# Side-chain replacements in a nanobody against a TonB C-terminal domain

The target was a TonB C-terminal domain-containing protein from unclassified Acidobacteriota, possibly a single domain of it: MATVTPRYPPLARDSGIVLIEVRVDTGGGVADAKVIRSARPFDKPALDAARRWTFRPARVRGTSVVTLAYIAFAFRQPVTVIPRSGSE

The starting binder was a nanobody (VHH): EVQLVESGGGLVQPGGSLRLSCAASGVTYPVFLSGWFRQAPGKGREFVATHARIDGEARTNYADSVKGRFTISRDNAGNSVYLQMNSLRAEDTAVYYCLFIVLRGPSIEEQDNYWGQGTQVTVSS

Here is the predicted structure of the unmutated complex.
Amino acid sequence: MATVTPRYPPLARDSGIVLIEVRVDTGGGVADAKVIRSARPFDKPALDAARRWTFRPARVRGTSVVTLAYIAFAFRQPVTVIPRSGSE
Amino acid sequence: EVQLVESGGGLVQPGGSLRLSCAASGVTYPVFLSGWFRQAPGKGREFVATHARIDGEARTNYADSVKGRFTISRDNAGNSVYLQMNSLRAEDTAVYYCLFIVLRGPSIEEQDNYWGQGTQVTVSS
């Protein structure tokens, strides 16, 4: 299973939670992705990230099957250590 | 070890009310998002409502078909989520499932889905 972190949109000033439903194919890749819970402007970066996730394939009696999974993405402005004083 | 137990389902007449509860046990990591889905016979699982917190603020969302009639709430001191269902209609008949998305570590991307076994809601005269 591999995950991809969505990009925080550069002009966004808010936080949000996007819930994505993904259809995981028999190879563990994302065959389809759908927004279940929307949070503008975060839907597009969430979908872009979700499509690049990989999963361990689900198995029923040893046979790989298609399944659904749900990914919650939290978007918060990055908190970084930047000189706040504006010293020049 | 995470187990979710739904309760509060049953048979009710159209226009009636029910309150569903979902209690989680064995949770050792924060519950990031909780919600309700439903599945009517012969249909796919359908989103109903979600509740999550971000920056100390609760964020709720509802399917259009239930807005104004259903209210999701959560006990932040405990790992329980509720669904108050008012003005019930025959089309609300389904098995209702709770979903918890629980973080497994410091990154939000390290998460697991947990589902309850379901509780039957039947709206019939």

The site centred on the target's strand from Ala69 to Phe75 and on the strand residues Ile17, Leu19, Ile36 and Arg37. Loops contributed Thr3, Thr5, Ser15, Trp53 and Arg76. The nanobody's CDR2 faced Ser15, Ile17 and the two arginines, its CDR3 ran along Tyr70 to Ala72, and aromatic residues of its framework rested on Tyr70 and Ile36. Numbering is sequential along each chain and follows no antibody scheme.

All structures and effects on binding were computed by a predictive model, and none was measured. Each candidate carried one or more replacements in the nanobody and was compared with the baseline, the best design up to that point.

## R53E

Arg53 in CDR2 only grazed the target's Ile17. In the prediction, R53E seemed to leave affinity intact, and the baseline was kept. Glu53 made the same marginal contact. Neither side chain had a charged partner on the target, which probably explains why reversing the charge mattered so little.

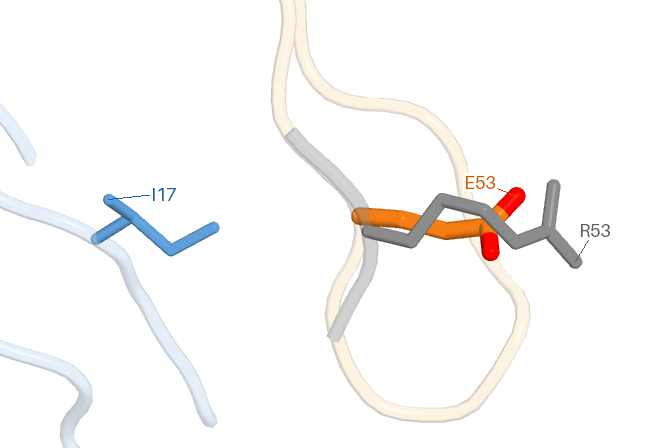
R53E beside the target's Ile17, with the old side chain in gray, the new one in orange and target residues in blue. Here and below, any dashes link polar atoms that lie close in one sampled model; only those that persist from model to model count as bonds in the text.

## F32W/T50I/I54L

Phe32 in CDR1 lay on the target's Ile17, Ala72 and Ala74. In CDR2, Thr50 hydrogen-bonded to the target's Arg37, and Ile54 covered Ser15 to Ile17, Ala74 and Arg76. With these replacements, predicted binding was poorer, and the candidate was dropped. It could not be placed reliably on the target. A bulkier ring at 32 or the loss of a polar partner for Arg37 might have been responsible, but the effects could not be separated.

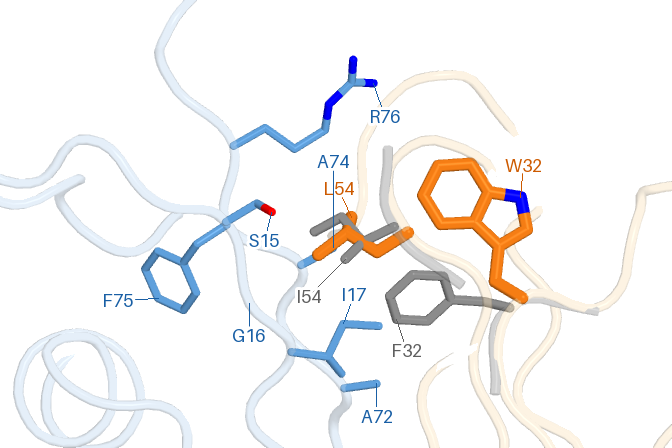
I54L and F32W near the target's Ser15, Ile17, Ala72, Ala74 and Arg76.

## I101L/I108F/N113G

In CDR3, Ile101 rested on the target's Ala72, Ile108 brushed Ala74, and Asn113 lay against Tyr70 and hydrogen-bonded to its backbone. For this variant, modelled binding deteriorated sharply, and the baseline stood. No dependable pose emerged. Glycine has no side chain to replace the asparagine's bond, although either accompanying replacement could also have done harm.

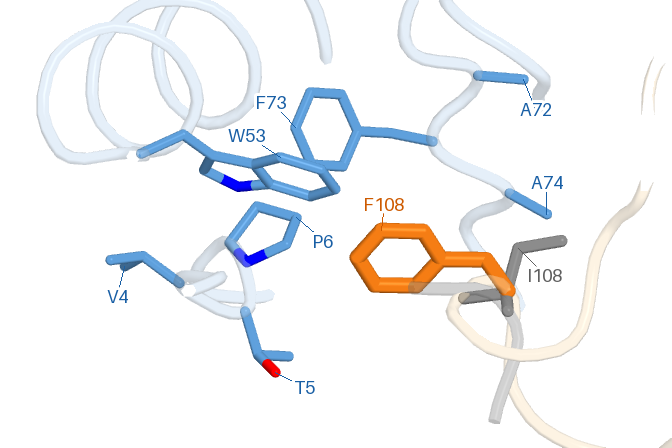
I108F near the target's Thr5, Trp53, Phe73 and Ala74.

## T50D

Thr50 offered a neutral hydrogen bond to the target's Arg37. T50D was predicted to be affinity-enhancing, and it became the baseline. Asp50 packed against Arg37 and formed a salt bridge with it. A short carboxylate complements the positive guanidinium group, and this pairing apparently outweighed the loss of a hydrogen bond from the binder's Asp55 to the target's Ser15.

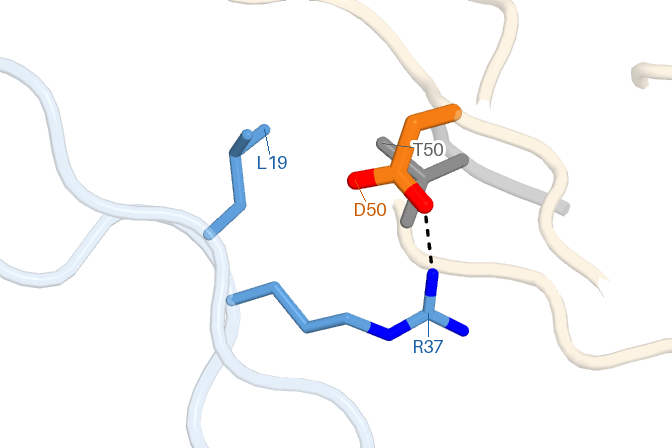
T50D with the target's Leu19 and Arg37.

## I101M

In the new baseline, Ile101 touched the target's Tyr70 as well as Ala72. The model suggested that I101M left affinity lower than before, so isoleucine stayed. Met101 kept Ala72 and reached Leu19 but gave up Tyr70. Among other rearrangements, the binder's Arg59 lost contacts with the target's Ser15 and Ile17. The flexible methionine may have been a poor trade for a side chain that leaned on the tyrosine.

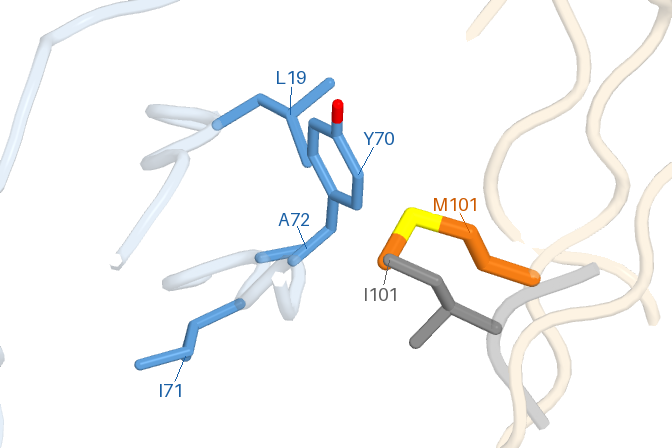
I101M among the target's Leu19, Tyr70, Ile71 and Ala72.

## L33Q

Leu33 in CDR1 packed against the target's Leu19. L33Q seemed to diminish predicted affinity greatly and was discarded. The model could not settle on a pose. A polar amide is costly to bury against a leucine, so the replacement probably spoiled a nonpolar contact that helped seat the nanobody.

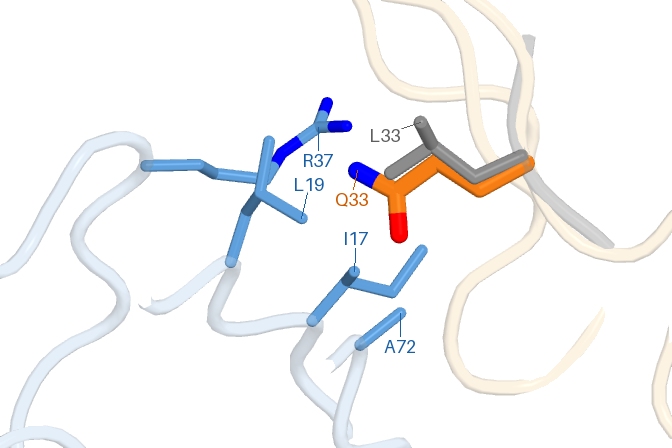
L33Q laid onto the earlier design's pose, with the target's Ile17, Leu19, Arg37 and Ala72.

## I101W

Ile101, still against the target's Tyr70 and Ala72, was next replaced by a large aromatic residue. With I101W, binding was expected to be comparable, and the baseline did not change. Trp101 retained both partners and added Leu19 and Ile71. However, the framework residues Phe37 and Phe47 left the target's Tyr70 and Ile36 for Leu19 and Arg37. The larger ring appeared to redistribute the packing without a net benefit.

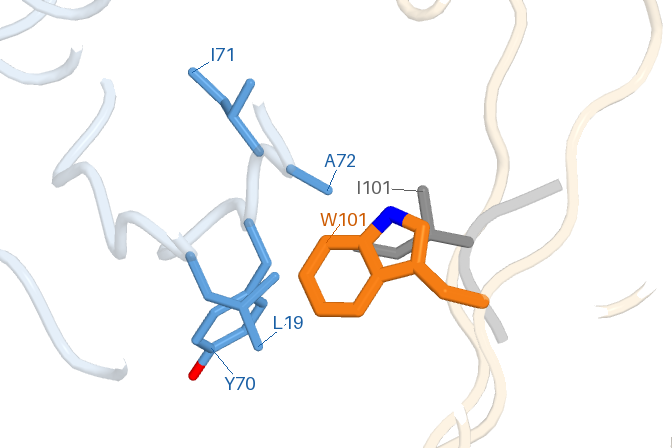
I101W among the target's Leu19, Tyr70, Ile71 and Ala72.

## F32P

Phe32 spread its ring over the target's Ile17, Ala72 and Ala74. For the F32P variant, predicted binding improved greatly, and it became the baseline. Pro32 itself scarcely reached Ile17. The binder's Ile108 now packed on the two alanines, and its Asp55 regained the hydrogen bond to Ser15. Removing the ring may have let CDR3 settle onto the strand, and proline may also have stiffened CDR1. A residue with several contacts had thus proved dispensable.

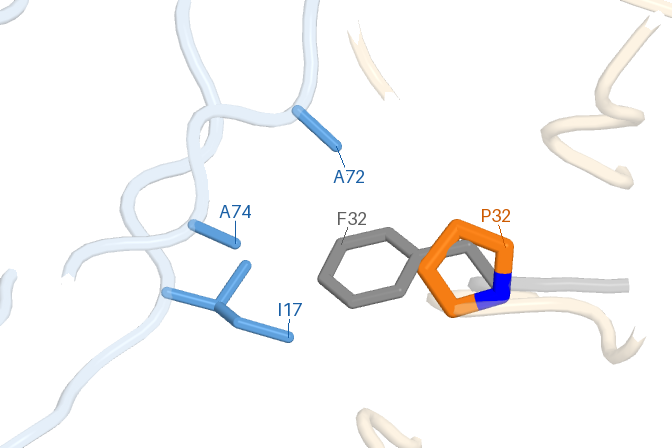
F32P with the target's Ile17, Ala72 and Ala74.

## I108E

Ile108 now covered the target's Ala72 and Ala74. The computed effect of I108E was affinity-reducing, and the candidate was set aside. Glu108 exchanged that packing for a salt bridge with the target's Arg76. The binder also lost a hydrogen bond from Arg59 to Ser15 and the contact of Gln111 with Trp53. In this setting, the ion pair apparently did not repay those losses.

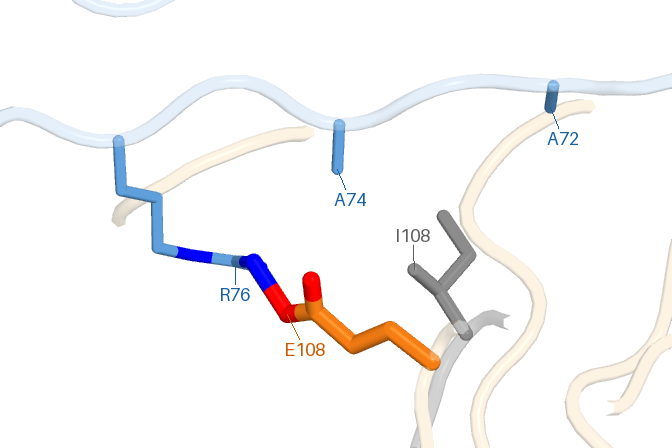
I108E with the target's Ala72, Ala74 and Arg76.

## I54E/R59L/N113I

Ile54 lay across the target's Ser15 to Ile17 and Arg76. Arg59 in CDR2 hydrogen-bonded to Ser15 and the backbone at Arg37, and Asn113 to the backbone of Tyr70. The model suggested that this combination left affinity far lower than before, and it was rejected. The nanobody shifted: Glu54 hardly met Ser15, Leu59 had no lasting contact, and Ile113 packed along Tyr70 to Ala72. The framework's Phe37 and Phe47 lost their partners. Removing hydrogen bonds at separate parts of the site plausibly loosened the original alignment.

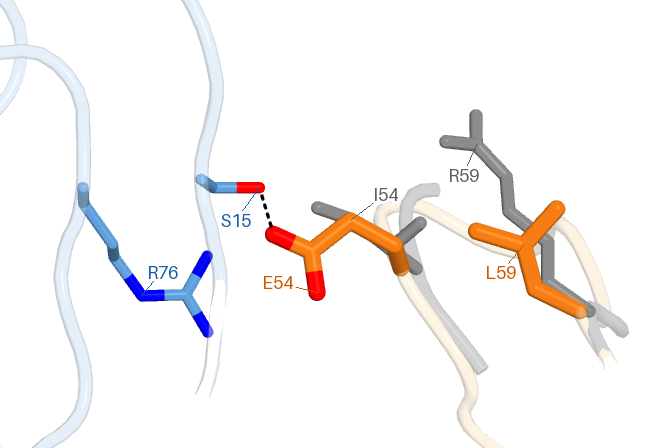
I54E and R59L near the target's Ser15 and Arg76, with the old binder laid onto the new pose.

## Y29G

Tyr29 in CDR1 had no persistent contact with the target. Y29G seemed to diminish modelled affinity, so tyrosine was retained. Gly29 made no contact either, though the binder's Ile108 lost the target's Ala72. The contacts offered little explanation, but glycine may have made the loop too mobile.

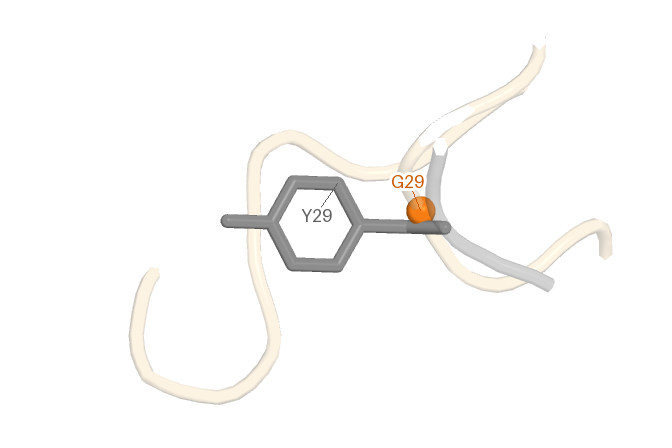
Y29G, with no target residue close enough to be drawn.

## L99V

Leu99 in CDR3 was one of several binder residues gathered around the target's Tyr70. With L99V, predicted binding was much poorer, and the baseline held. No reliable pose was found. Valine is shorter and branches closer to the backbone, so it may have left a gap beside the tyrosine despite being similarly nonpolar.

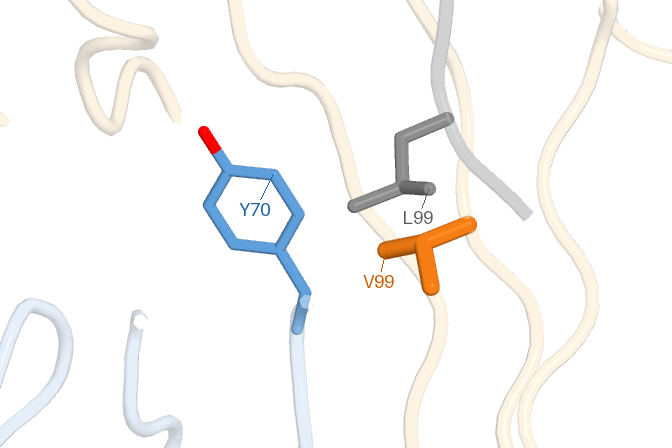
L99V beside the target's Tyr70.

## D50E/R53G/Q111E

Asp50 held the salt bridge to the target's Arg37, and Arg53 grazed Ile17. Gln111 in CDR3 packed on the target's Trp53 and Ile71 and hydrogen-bonded to the backbone of Ala72. For this variant, computed binding deteriorated severely, and it was not pursued. Its placement was too uncertain to assign contacts. A longer acid at 50, a looser CDR2, or a carboxylate unable to donate a hydrogen bond at 111 could each have contributed.

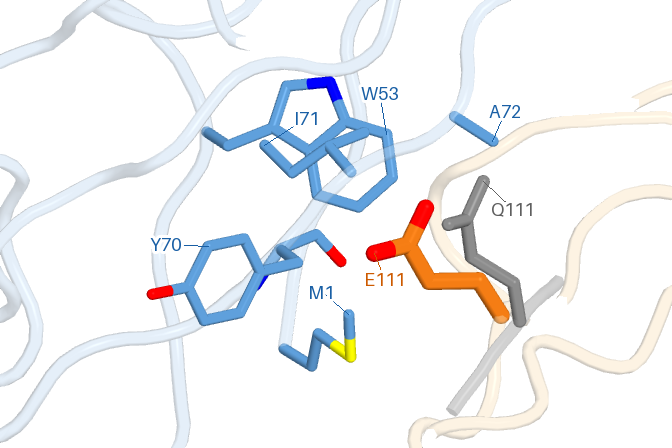
Q111E laid onto the earlier design's pose, near the target's Trp53, Tyr70, Ile71 and Ala72.

## Q111V

Here Gln111, with its bond to the backbone of the target's Ala72, was replaced alone. Q111V was predicted to be affinity-reducing, and glutamine was kept. Val111 packed on Ala72 and Ala74 in a shifted pose, in which the binder's Leu33, Phe37 and Phe47 lost Leu19, Tyr70 and Ile36, respectively. The amide's hydrogen bond had probably helped hold CDR3 in register with the strand.

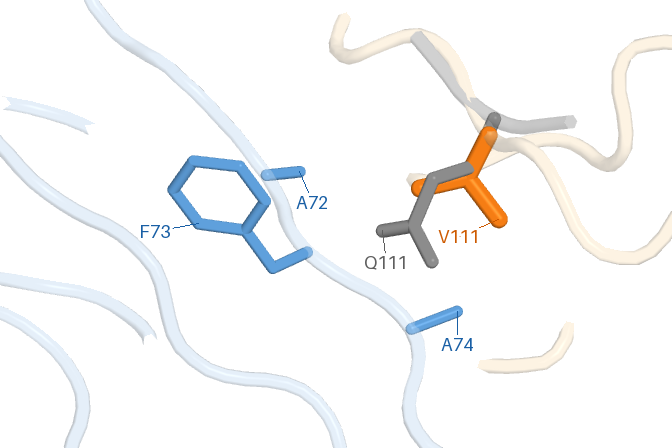
Q111V near the target's Ala72, Phe73 and Ala74, with the old binder laid onto the new pose.

## L33M/I108V/E109R

Leu33 touched the target's Leu19, Ile108 covered Ala72 and Ala74, and Glu109 in CDR3 lay against Thr5 and hydrogen-bonded to it. The model suggested that these replacements left affinity lower than before, and the baseline remained. Met33 kept Leu19 and added Ile17, but Val108 had no steady contact and Arg109 only skimmed Thr3, Thr5 and Trp53. The weakened grip of CDR3 was a plausible cause, although no replacement was tested alone.

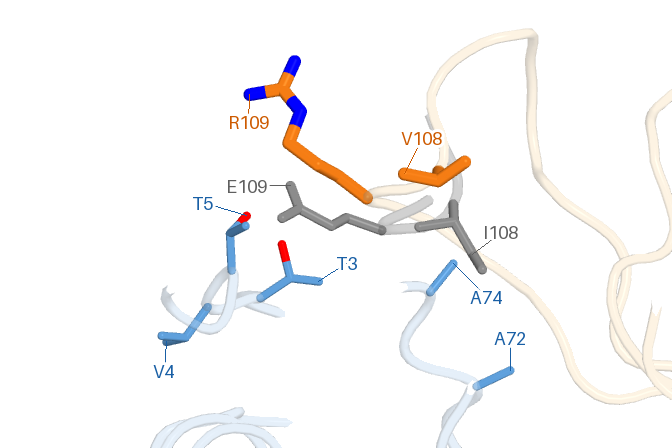
E109R and I108V near the target's Thr3, Thr5, Ala72 and Ala74.

## R59T/I108E/E109L

Arg59 bonded to the target's Ser15 and the backbone at Arg37, Ile108 lay on Ala72 and Ala74, and Glu109 bonded to Thr5. Together, the replacements seemed to enhance predicted affinity, and this candidate became the baseline. Thr59 gave up Ser15 but kept the backbone bond and made a further hydrogen bond to Arg37. Glu108 paired with Arg76, while Leu109 packed on Thr3, Thr5, Trp53 and Phe73, a patch well suited to a nonpolar side chain. Since I108E alone had been unfavorable, the gain presumably depended on one or both of its companions.

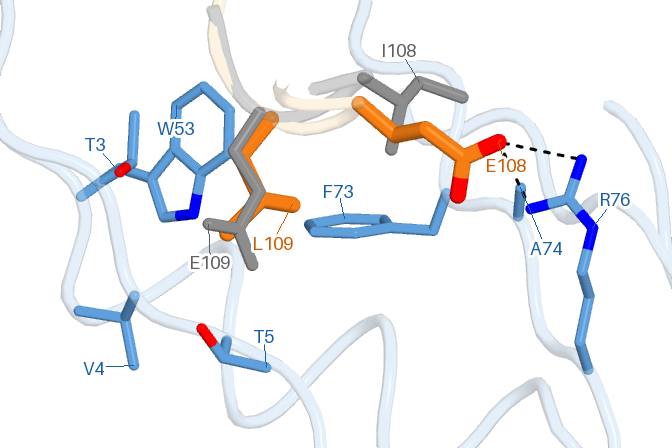
E109L and I108E near the target's Thr3, Thr5, Trp53, Phe73 and Arg76.

## Q111M

Gln111 still packed on the target's Ile71 and bonded to the backbone of Ala72. With Q111M, binding was expected to be far poorer, and the candidate was discarded. Met111 touched only Ala74. Despite some regained contacts in CDR2, the binder's Leu99 and Ile101 lost Tyr70, and Glu108 lost its salt bridge. Methionine resembles glutamine in size but lacks the amide, so this result, like that for valine, pointed to the backbone bond as an anchor for CDR3.

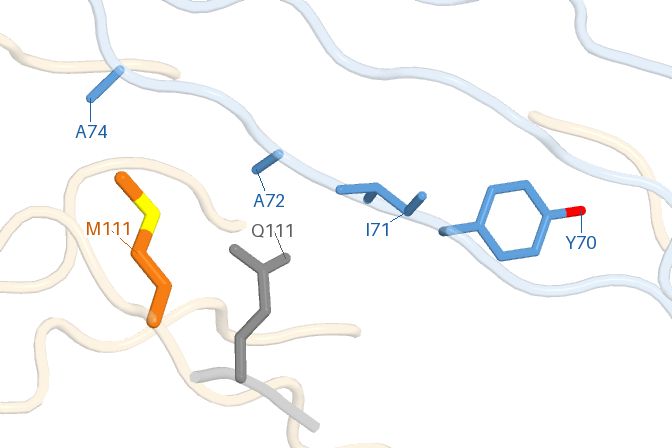
Q111M with the target's Tyr70, Ile71, Ala72 and Ala74.

## I54L

Ile54 rested on the target's Gly16, Ile17, Ala74 and Arg76. For the I54L variant, predicted binding persisted essentially unchanged, so isoleucine stayed. Leu54 traded Ala74 for Ser15 and kept the other partners. This surface appeared to accept either isomer, which suggested that I54L had not been the main problem in F32W/T50I/I54L.

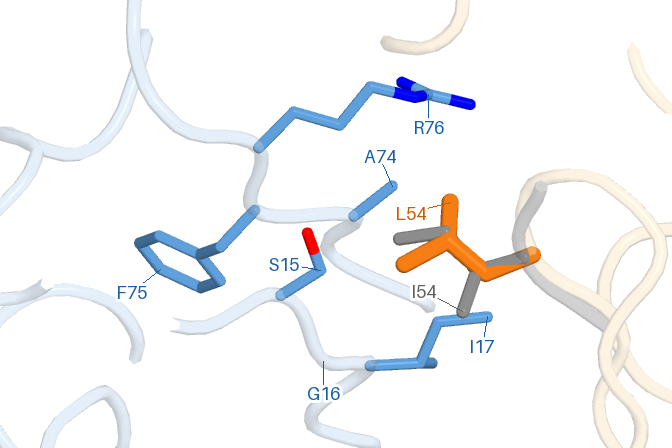
I54L near the target's Ser15, Gly16, Ile17, Ala74 and Arg76.

## P30D

Pro30 in CDR1 made no sustained contact with the target. P30D was computed to be affinity-neutral and was not adopted. Asp30 likewise found no partner, and only small adjustments occurred around the binder's Ile54 and Asp55. The position was probably too far from the target for its charge to count.

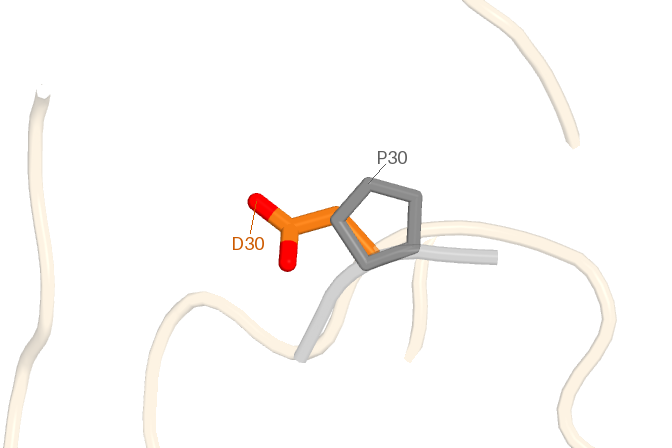
P30D, with no target residue close enough to be drawn.

## The final design and what the target favored

The best design combined F32P/T50D/R59T/I108E/E109L. It was predicted to bind far better than the starting nanobody, with a confidently modelled interface.

Its sequence was: EVQLVESGGGLVQPGGSLRLSCAASGVTYPVPLSGWFRQAPGKGREFVADHARIDGEATTNYADSVKGRFTISRDNAGNSVYLQMNSLRAEDTAVYYCLFIVLRGPSELEQDNYWGQGTQVTVSS

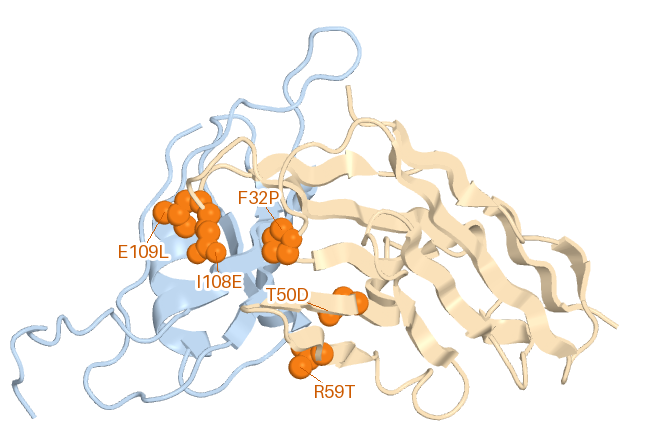
The whole final complex, with the target in pale blue, the binder in pale orange and the side chains that differ from the start as orange spheres.

The predictions favored a binder that engaged the target's Tyr70 to Ala72 strand through both packing and hydrogen bonds. The binder's Phe37, Leu99, Ile101 and Trp115 surrounded Tyr70, while the amides of Gln111 and Asn113 bonded to the strand's backbone. Further nonpolar contacts came from Leu33 on the target's Leu19, Phe47 on Ile36, isoleucine or leucine at 54 on Ile17, and Leu109 on the patch around Trp53 and Phe73. At position 32, a compact proline was strongly preferred to phenylalanine.

The target's arginines were best met by acidic and polar side chains. Arg37 paired with the binder's Asp50, supported by Thr59. Arg76 paired with Asp55 and Glu108, although Glu108 was favored only in company with Thr59 and Leu109.

The predictions argued against a nonpolar residue at 111, a polar glutamine at 33, a shorter side chain at 99, methionine at 101 and glycine at 29. Extra bulk at 101 and new acidic residues at 30 or 53, where the target offered no charged partner, brought no predicted gain.